How can a small helical protein grip a surface where oily side chains sit among charges of both signs? It must cover the nonpolar groups without stranding polar ones away from water. That is the problem facing this 63-residue minibinder, whose target is a death-on-curing family toxin from a type II toxin-antitoxin system of Chloroflexia.

The target sequence, possibly one domain of the protein: MVLAPADILLIHELLMTSFGGMRGITESGFGRLEGAAAAPSASAFGMEIFPSAREKAGALCYAIMKAHPFSDGNKRVALVALDMALDAAGLRLQASNHEAYSAIMALADGSMSREGLLDWLERHSTER

The starting binder: GYEEKVARFKQVLKDFEPYVKTPEEKEKHARLKTMNENAKDEDLDQVFFEITIFGYRLKKAAQ

The two are predicted to dock like this:
Amino acid sequence: MVLAPADILLIHELLMTSFGGMRGITESGFGRLEGAAAAPSASAFGMEIFPSAREKAGALCYAIMKAHPFSDGNKRVALVALDMALDAAGLRLQASNHEAYSAIMALADGSMSREGLLDWLERHSTER
Amino acid sequence: GYEEKVARFKQVLKDFEPYVKTPEEKEKHARLKTMNENAKDEDLDQVFFEITIFGYRLKKAAQ
Repeated sequence: MVLAPADILLIHELLMTSFGGMRGITESGFGRLEGAAAAPSASAFGMEIFPSAREKAGALCYAIMKAHPFSDGNKRVALVALDMALDAAGLRLQASNHEAYSAIMALADGSMSREGLLDWLERHSTER
Repeated sequence: GYEEKVARFKQVLKDFEPYVKTPEEKEKHARLKTMNENAKDEDLDQVFFEITIFGYRLKKAAQ
């Protein structure tokens, strides 16, 4: 597990208190958050589906975007979670705020797949 | 509404001024201030997102 549900809740609380927005999460939203947090650790036939750090970080971001666990701030939470997951793996996100927004919007509108996000990360992240 | 958010993000940019150190950060801060003041309603969600990530990155760099 790259980030626990509690870590993602802390990201959300920090963002809402610092920059505004609706705080809190519903019971059903928390269930979806738990699923999103587990996604990077998914396995099939005893093998990790997302073996690399970039794949795990991308899977987390994508899962948060698709699960939409909060009533507000999901895009910002997804990006910060992505950044933190990369940092934890010794990687640095290399994207302007505009480039990051564009990628998040492409995930939100469905024009970027999970595989597309991995490709984007390979172009927008470096080892520290 | 957007007027309330614009006012809130103006205060957010002011609150982050002590963390703005490098010439590059100062330029970005000034640009975001102008965008918050002048953007059309359809662009404001992008502006608020960029201000948020700017603030997050500034605080991260200060740690």

Every structure here, and every judgment that binding rises, falls or holds, is computed rather than measured. Each mutant is made from, and compared with, the incumbent, the best design so far.

Would p.Thr52Leu be worth keeping? No, predicted binding declines. Thr52, on binder helix 3, rests against target Phe19 and hydrogen-bonds to target Arg76. Leucine has no hydroxyl for that bond, and the binder settles differently, with Leu52 against target Leu9 and Phe30.

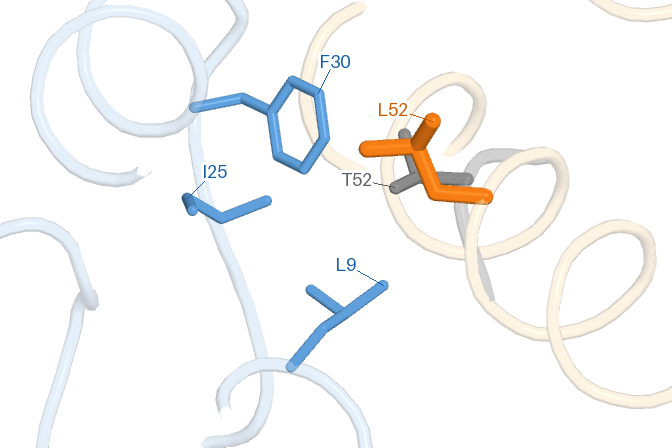
The p.Thr52Leu edit near target Leu9, Ile25 and Phe30, with the old binder overlaid on the new pose (old side chain gray, new orange, target blue). Only one of the repeated predictions is pictured each time, with dashes for its possible hydrogen bonds; the text follows the consensus of the predictions, so the two can differ.

Is binding better after p.Ile53Tyr? No, it is predicted to be worse. Tyrosine keeps this helix 3 position's contacts with target Leu79 and Asn97 and adds a hydrogen bond to Asp83. Other bonds appear too, but binder Thr52 loses its bond to target Arg76, so accommodating the ring may cost more than it returns.

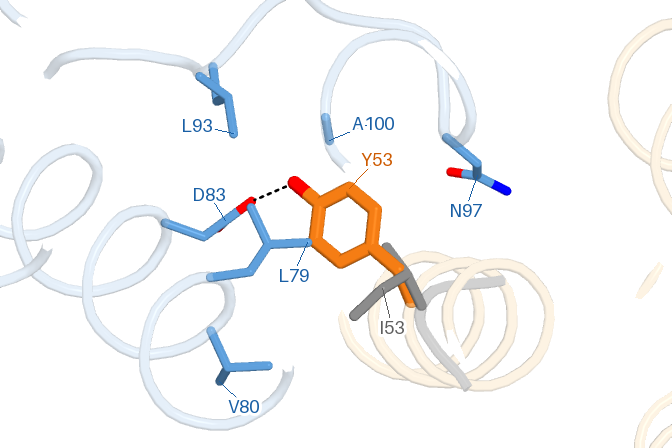
The p.Ile53Tyr edit among target Leu79, Asp83 and Asn97.

After p.Thr52Ile, how well does the design bind? Far less well, by prediction. A nonpolar group replaces the hydroxyl that served target Arg76, and no reliable bound arrangement emerges to explain the size of the drop.

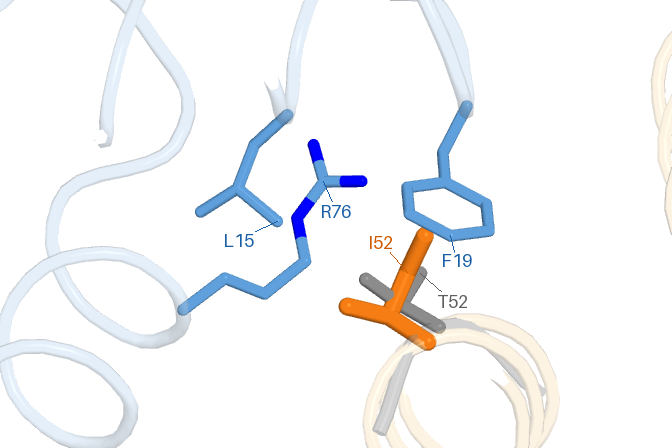
The p.Thr52Ile edit overlaid on the incumbent's pose, near target Leu15, Phe19 and Arg76.

What is the verdict on p.Gln46Leu + p.Phe49Ile + p.Glu50Arg + p.Tyr56Phe? Strongly detrimental in the model, which cannot place the binder with confidence. These helix 3 edits remove groups bonded to target His98 and Asp83, reverse a charge beside target Asn97, and take away a ring nestled against target Leu79, Tyr101 and Ile104. No single edit can be blamed.

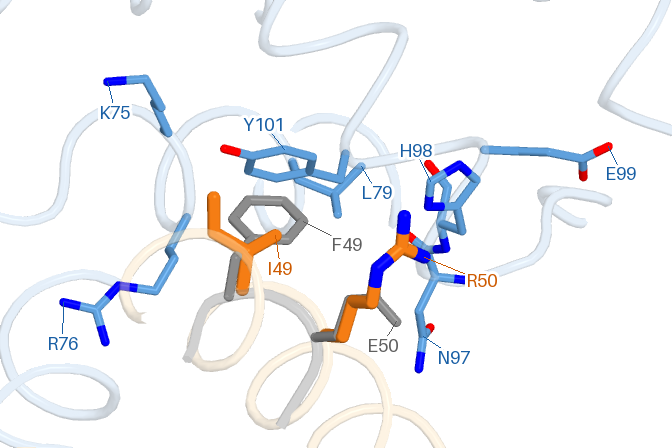
The p.Phe49Ile + p.Glu50Arg edits on the incumbent's pose, near target Leu79, His98 and Tyr101.

Does p.Thr52Phe at least match the incumbent? Yes, it is predicted to surpass it, and it is carried forward. The ring gives up the hydrogen bond but still touches target Phe19 and Arg76, and now reaches Leu15, Leu79 and Val80. Broad aromatic packing may repay the lost bond where leucine and isoleucine cannot.

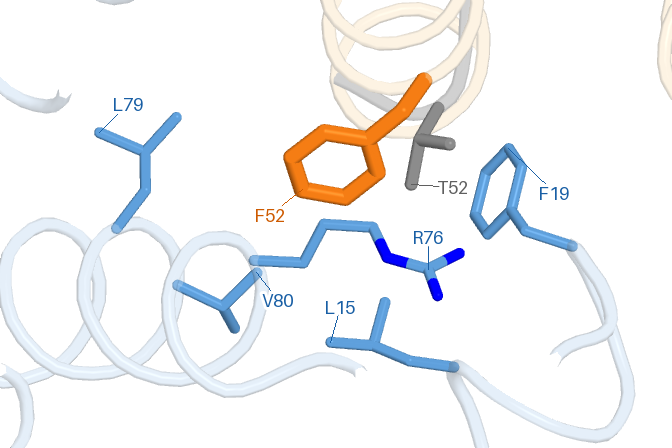
The p.Thr52Phe edit among target Leu15, Phe19, Arg76, Leu79 and Val80.

Would p.Val12Asn + p.Asp45Glu + p.Phe48Asn + p.Phe52Thr be worth adopting? Yes, predicted binding improves greatly, and this becomes the incumbent. On binder helix 1, Asn12 trades valine's packing against target Phe19 for a hydrogen bond to its backbone. On helix 3, Glu45 forms a salt bridge with target Lys75, where the shorter aspartate only grazed target Tyr101. Binder Asn48 brushes target Phe19 and Arg76, replacing a ring with no steady contact, and the restored Thr52 regains its bond to Arg76. The new polar pairings plausibly help, but the credit belongs to the set.

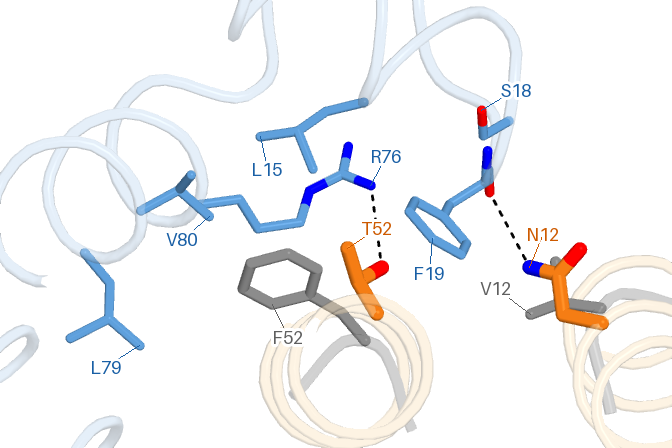
The p.Phe52Thr + p.Val12Asn edits near target Ser18, Phe19 and Arg76.

Is binding better after p.Phe49Val + p.Glu50Asn + p.Thr52Met + p.Tyr56Phe? No, it is computed to be far worse, with no dependable pose. The binder's extensively packed Phe49 shrinks, while its hydrogen-bond partners for target His98, Arg76 and Asp83 are all replaced. Any of these could contribute.

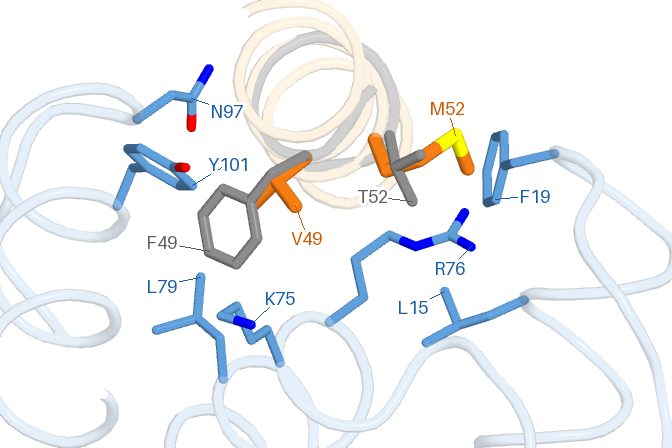
The p.Phe49Val + p.Thr52Met edits on the incumbent's pose, near target Phe19, Arg76 and Tyr101.

How does the binder fare after p.Asn48Gln? Probably less well, the model says. The longer amide reaches the backbone of target Phe19 and leans on Arg76, but binder Asn12 loses its own bond to that backbone, and binder Arg8 leaves target Gly20. The two amides may be competing for one partner.

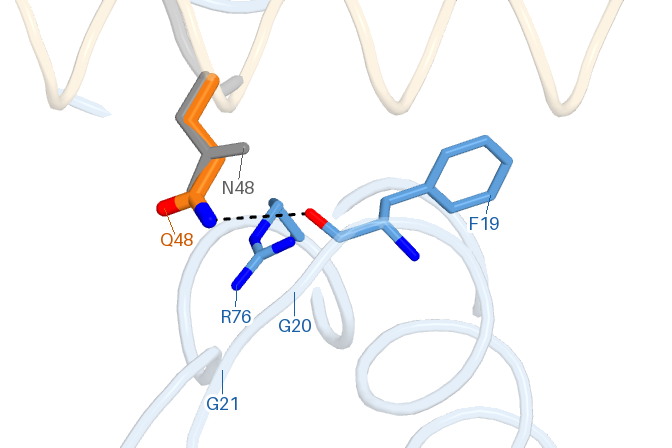
The p.Asn48Gln edit beside target Phe19, Gly20 and Arg76.

And the verdict on p.Asn12Trp + p.Phe49Ser + p.Glu50Tyr + p.Gly55Ile? Severely detrimental by prediction, and the binder's placement becomes uncertain. Two positions facing target Phe19 gain bulk, the binder's Phe49 ring disappears, and target His98 loses its carboxylate partner. These effects cannot be separated here.

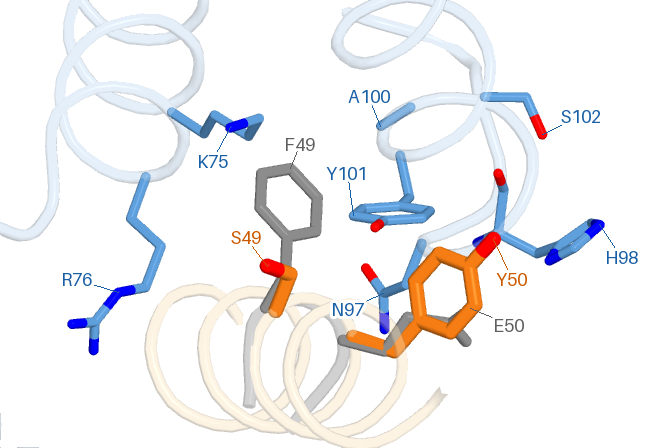
The p.Phe49Ser + p.Glu50Tyr edits on the incumbent's pose, near target Arg76, His98 and Tyr101.

Does p.Lys28Glu clear the incumbent's bar? Yes, predicted binding exceeds it, and the edit stays. Lysine on binder helix 2 had no lasting target contact, whereas glutamate hydrogen-bonds to target Asn97, whose amide is a natural donor for a carboxylate. That added link may explain the gain. Binder Glu50 also picks up target Tyr101, while binder Ile53 lets go of Asn97.

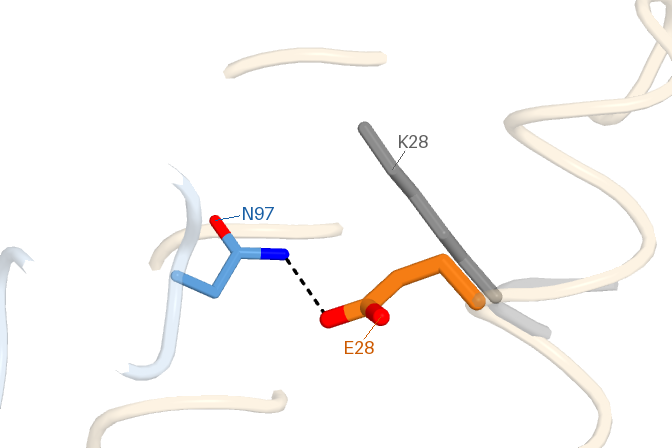
The p.Lys28Glu edit beside target Asn97.

Is p.Thr52Ser worth keeping? Not especially; predicted binding barely changes, and threonine stays. Serine preserves the packing against target Phe19 and Arg76 and the bond to Arg76, suggesting that threonine's methyl adds little.

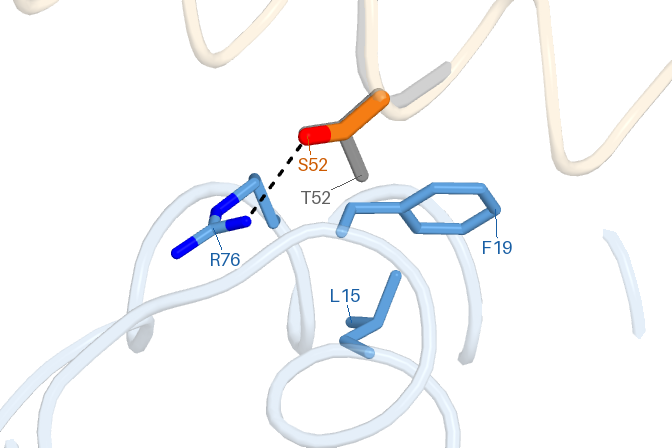
The p.Thr52Ser edit near target Leu15, Phe19 and Arg76.

Does p.Glu50Asp improve binding, or not? It does not; the prediction is much worse. Glutamate touches target Asn97, His98 and Tyr101 and hydrogen-bonds to His98. Aspartate, one methylene shorter, retains only Asn97. The same charge apparently does little without the reach.

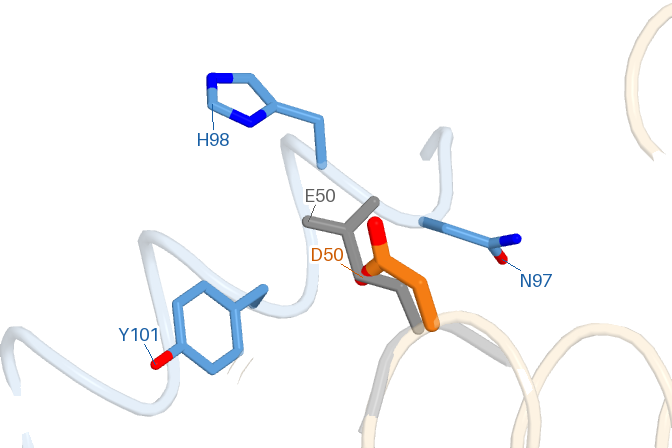
The p.Glu50Asp edit beside target Asn97, His98 and Tyr101.

After p.Phe16Tyr + p.Arg31Gln + p.Tyr56Trp + p.Arg57Asp, how well does it bind? The expectation is far less well. Binder Tyr16 still meets target Phe19, and Gln31 loses only glancing contacts. Binder Trp56 keeps target Val80 and reaches Leu14 and Leu15, but forfeits the bond to Asp83. Binder Asp57 drops arginine's bonds to target Ala95 and Asn97 and puts negative charge near Asp83. Repulsion is a plausible cause, though not an isolated one.

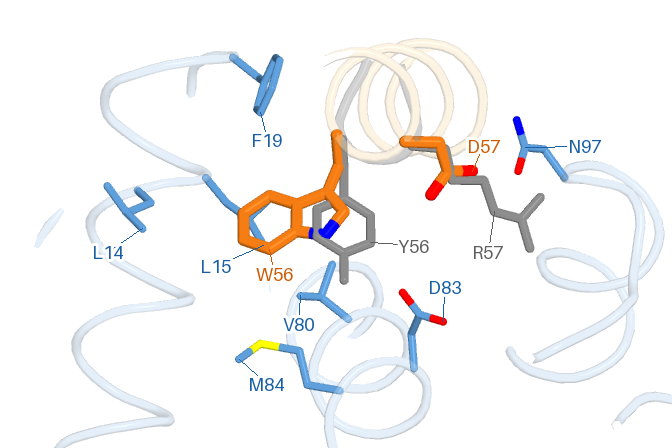
The p.Tyr56Trp + p.Arg57Asp edits among target Leu14, Leu15, Val80 and Asp83.

What is the verdict on p.Glu50Leu? Detrimental, as modelled. Leucine still lies against target Asn97 and His98 but cannot hydrogen-bond through its side chain, and binder Glu28 and Gln46 lose their bonds to those residues too. Keeping some contact with His98 may be why it costs less than aspartate.

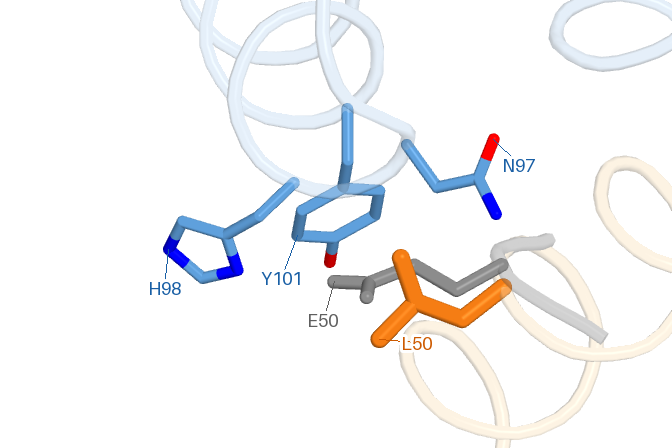
The p.Glu50Leu edit beside target Asn97, His98 and Tyr101.

Is the p.Arg8Leu mutant at least as good as the incumbent? It is predicted to roughly match it, and is not adopted. Arginine on binder helix 1 bonds to the backbone of target Phe19 and touches Gly20, while leucine only skims both. Those contacts seem dispensable.

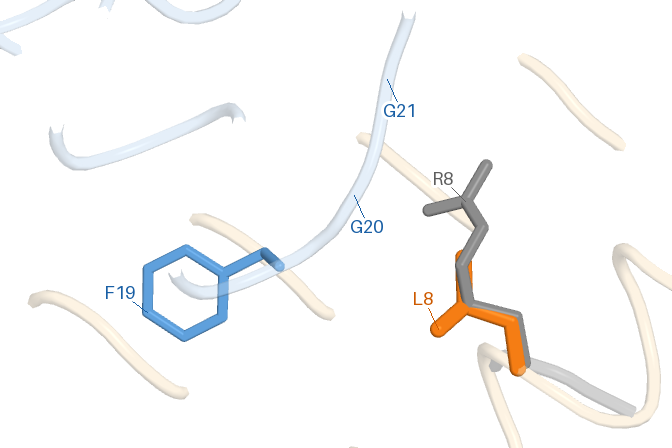
The p.Arg8Leu edit near target Phe19, Gly20 and Gly21.

Would p.Arg57Lys be worth adopting? Not particularly; computed binding hardly moves, so arginine remains. Lysine, also long and positive, makes the same hydrogen bonds to target Asn97 and the backbone of Ala95.

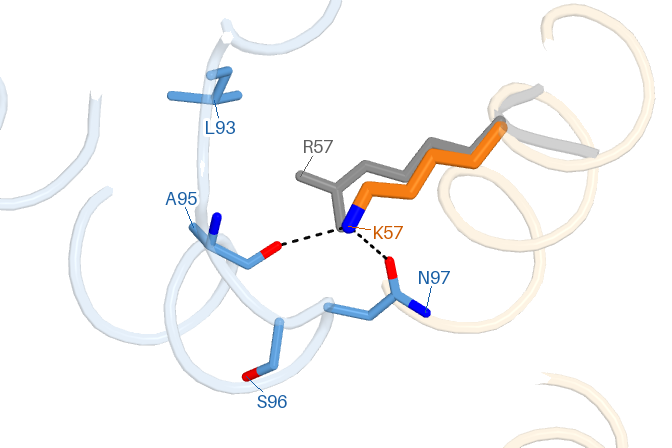
The p.Arg57Lys edit near target Ala95 and Asn97.

Is binding better after p.Asn12Trp alone? No, it is predicted to be far worse, and no trustworthy pose is found. The small amide bonded to target Phe19's backbone gives way to a bulky indole, which may simply not fit.

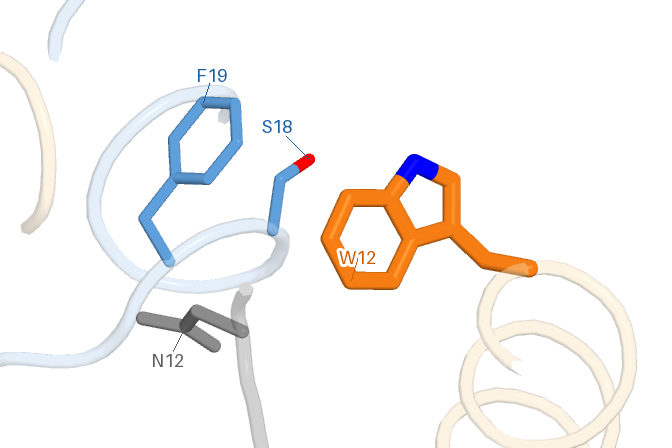
The p.Asn12Trp edit on the incumbent's pose, beside target Ser18 and Phe19.

How well does the design bind after p.Glu45Leu? Much less well, by prediction. The salt bridge to target Lys75 vanishes, and leucine scarcely reaches target Arg76. Binder Tyr56 gains contact with target Met84, but this apparently cannot replace the charge pair.

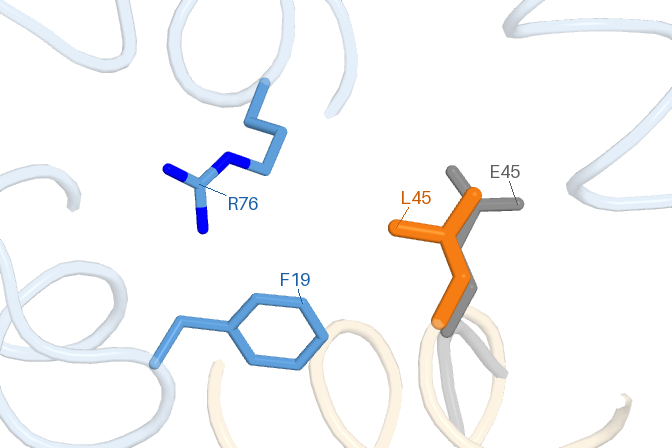
The p.Glu45Leu edit near target Phe19 and Arg76, with the old binder overlaid on the new pose.

The best design overall is the start plus p.Val12Asn + p.Lys28Glu + p.Asp45Glu + p.Phe48Asn. It is predicted to bind far better than the start, with a confidently modelled interface.

Its sequence: GYEEKVARFKQNLKDFEPYVKTPEEKEEHARLKTMNENAKDEDLEQVNFEITIFGYRLKKAAQ

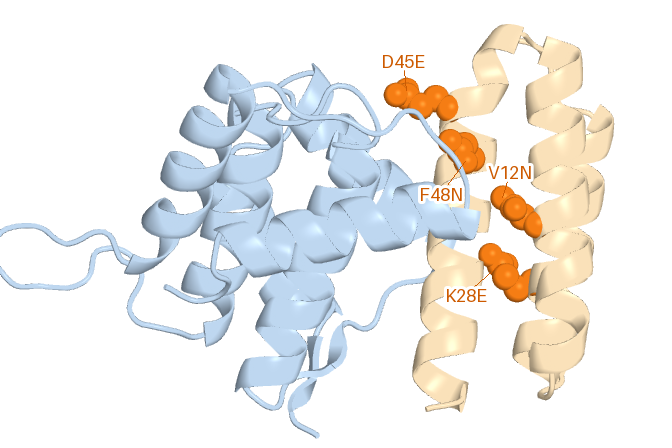
The final complex, target pale blue and binder pale orange, with side chains that differ from the start as orange spheres.

What, then, does this target want? The predictions favor an interface carried by binder helix 3, with nonpolar packing flanked by polar side chains of the proper length. Binder Phe49 and Ile53 cover target Leu79, binder Tyr56 meets target Val80 and Asp83, and binder Lys60 pairs with target Asp83 and Asp87, although positions 49, 56 and 60 are never tested alone. Single edits support glutamate at binder position 45 for target Lys75, at 50 for target His98, and at 28 for target Asn97.

The models also favor a small amide at binder position 12 and a long, positive donor at 57. Position 52 accepts a small hydroxyl side chain or, in the starting background, does better with phenylalanine. They argue against leucine or isoleucine at 52, tyrosine at 53, tryptophan at 12, glutamine at 48, shortening Glu50, and swapping Glu45 or Glu50 for leucine.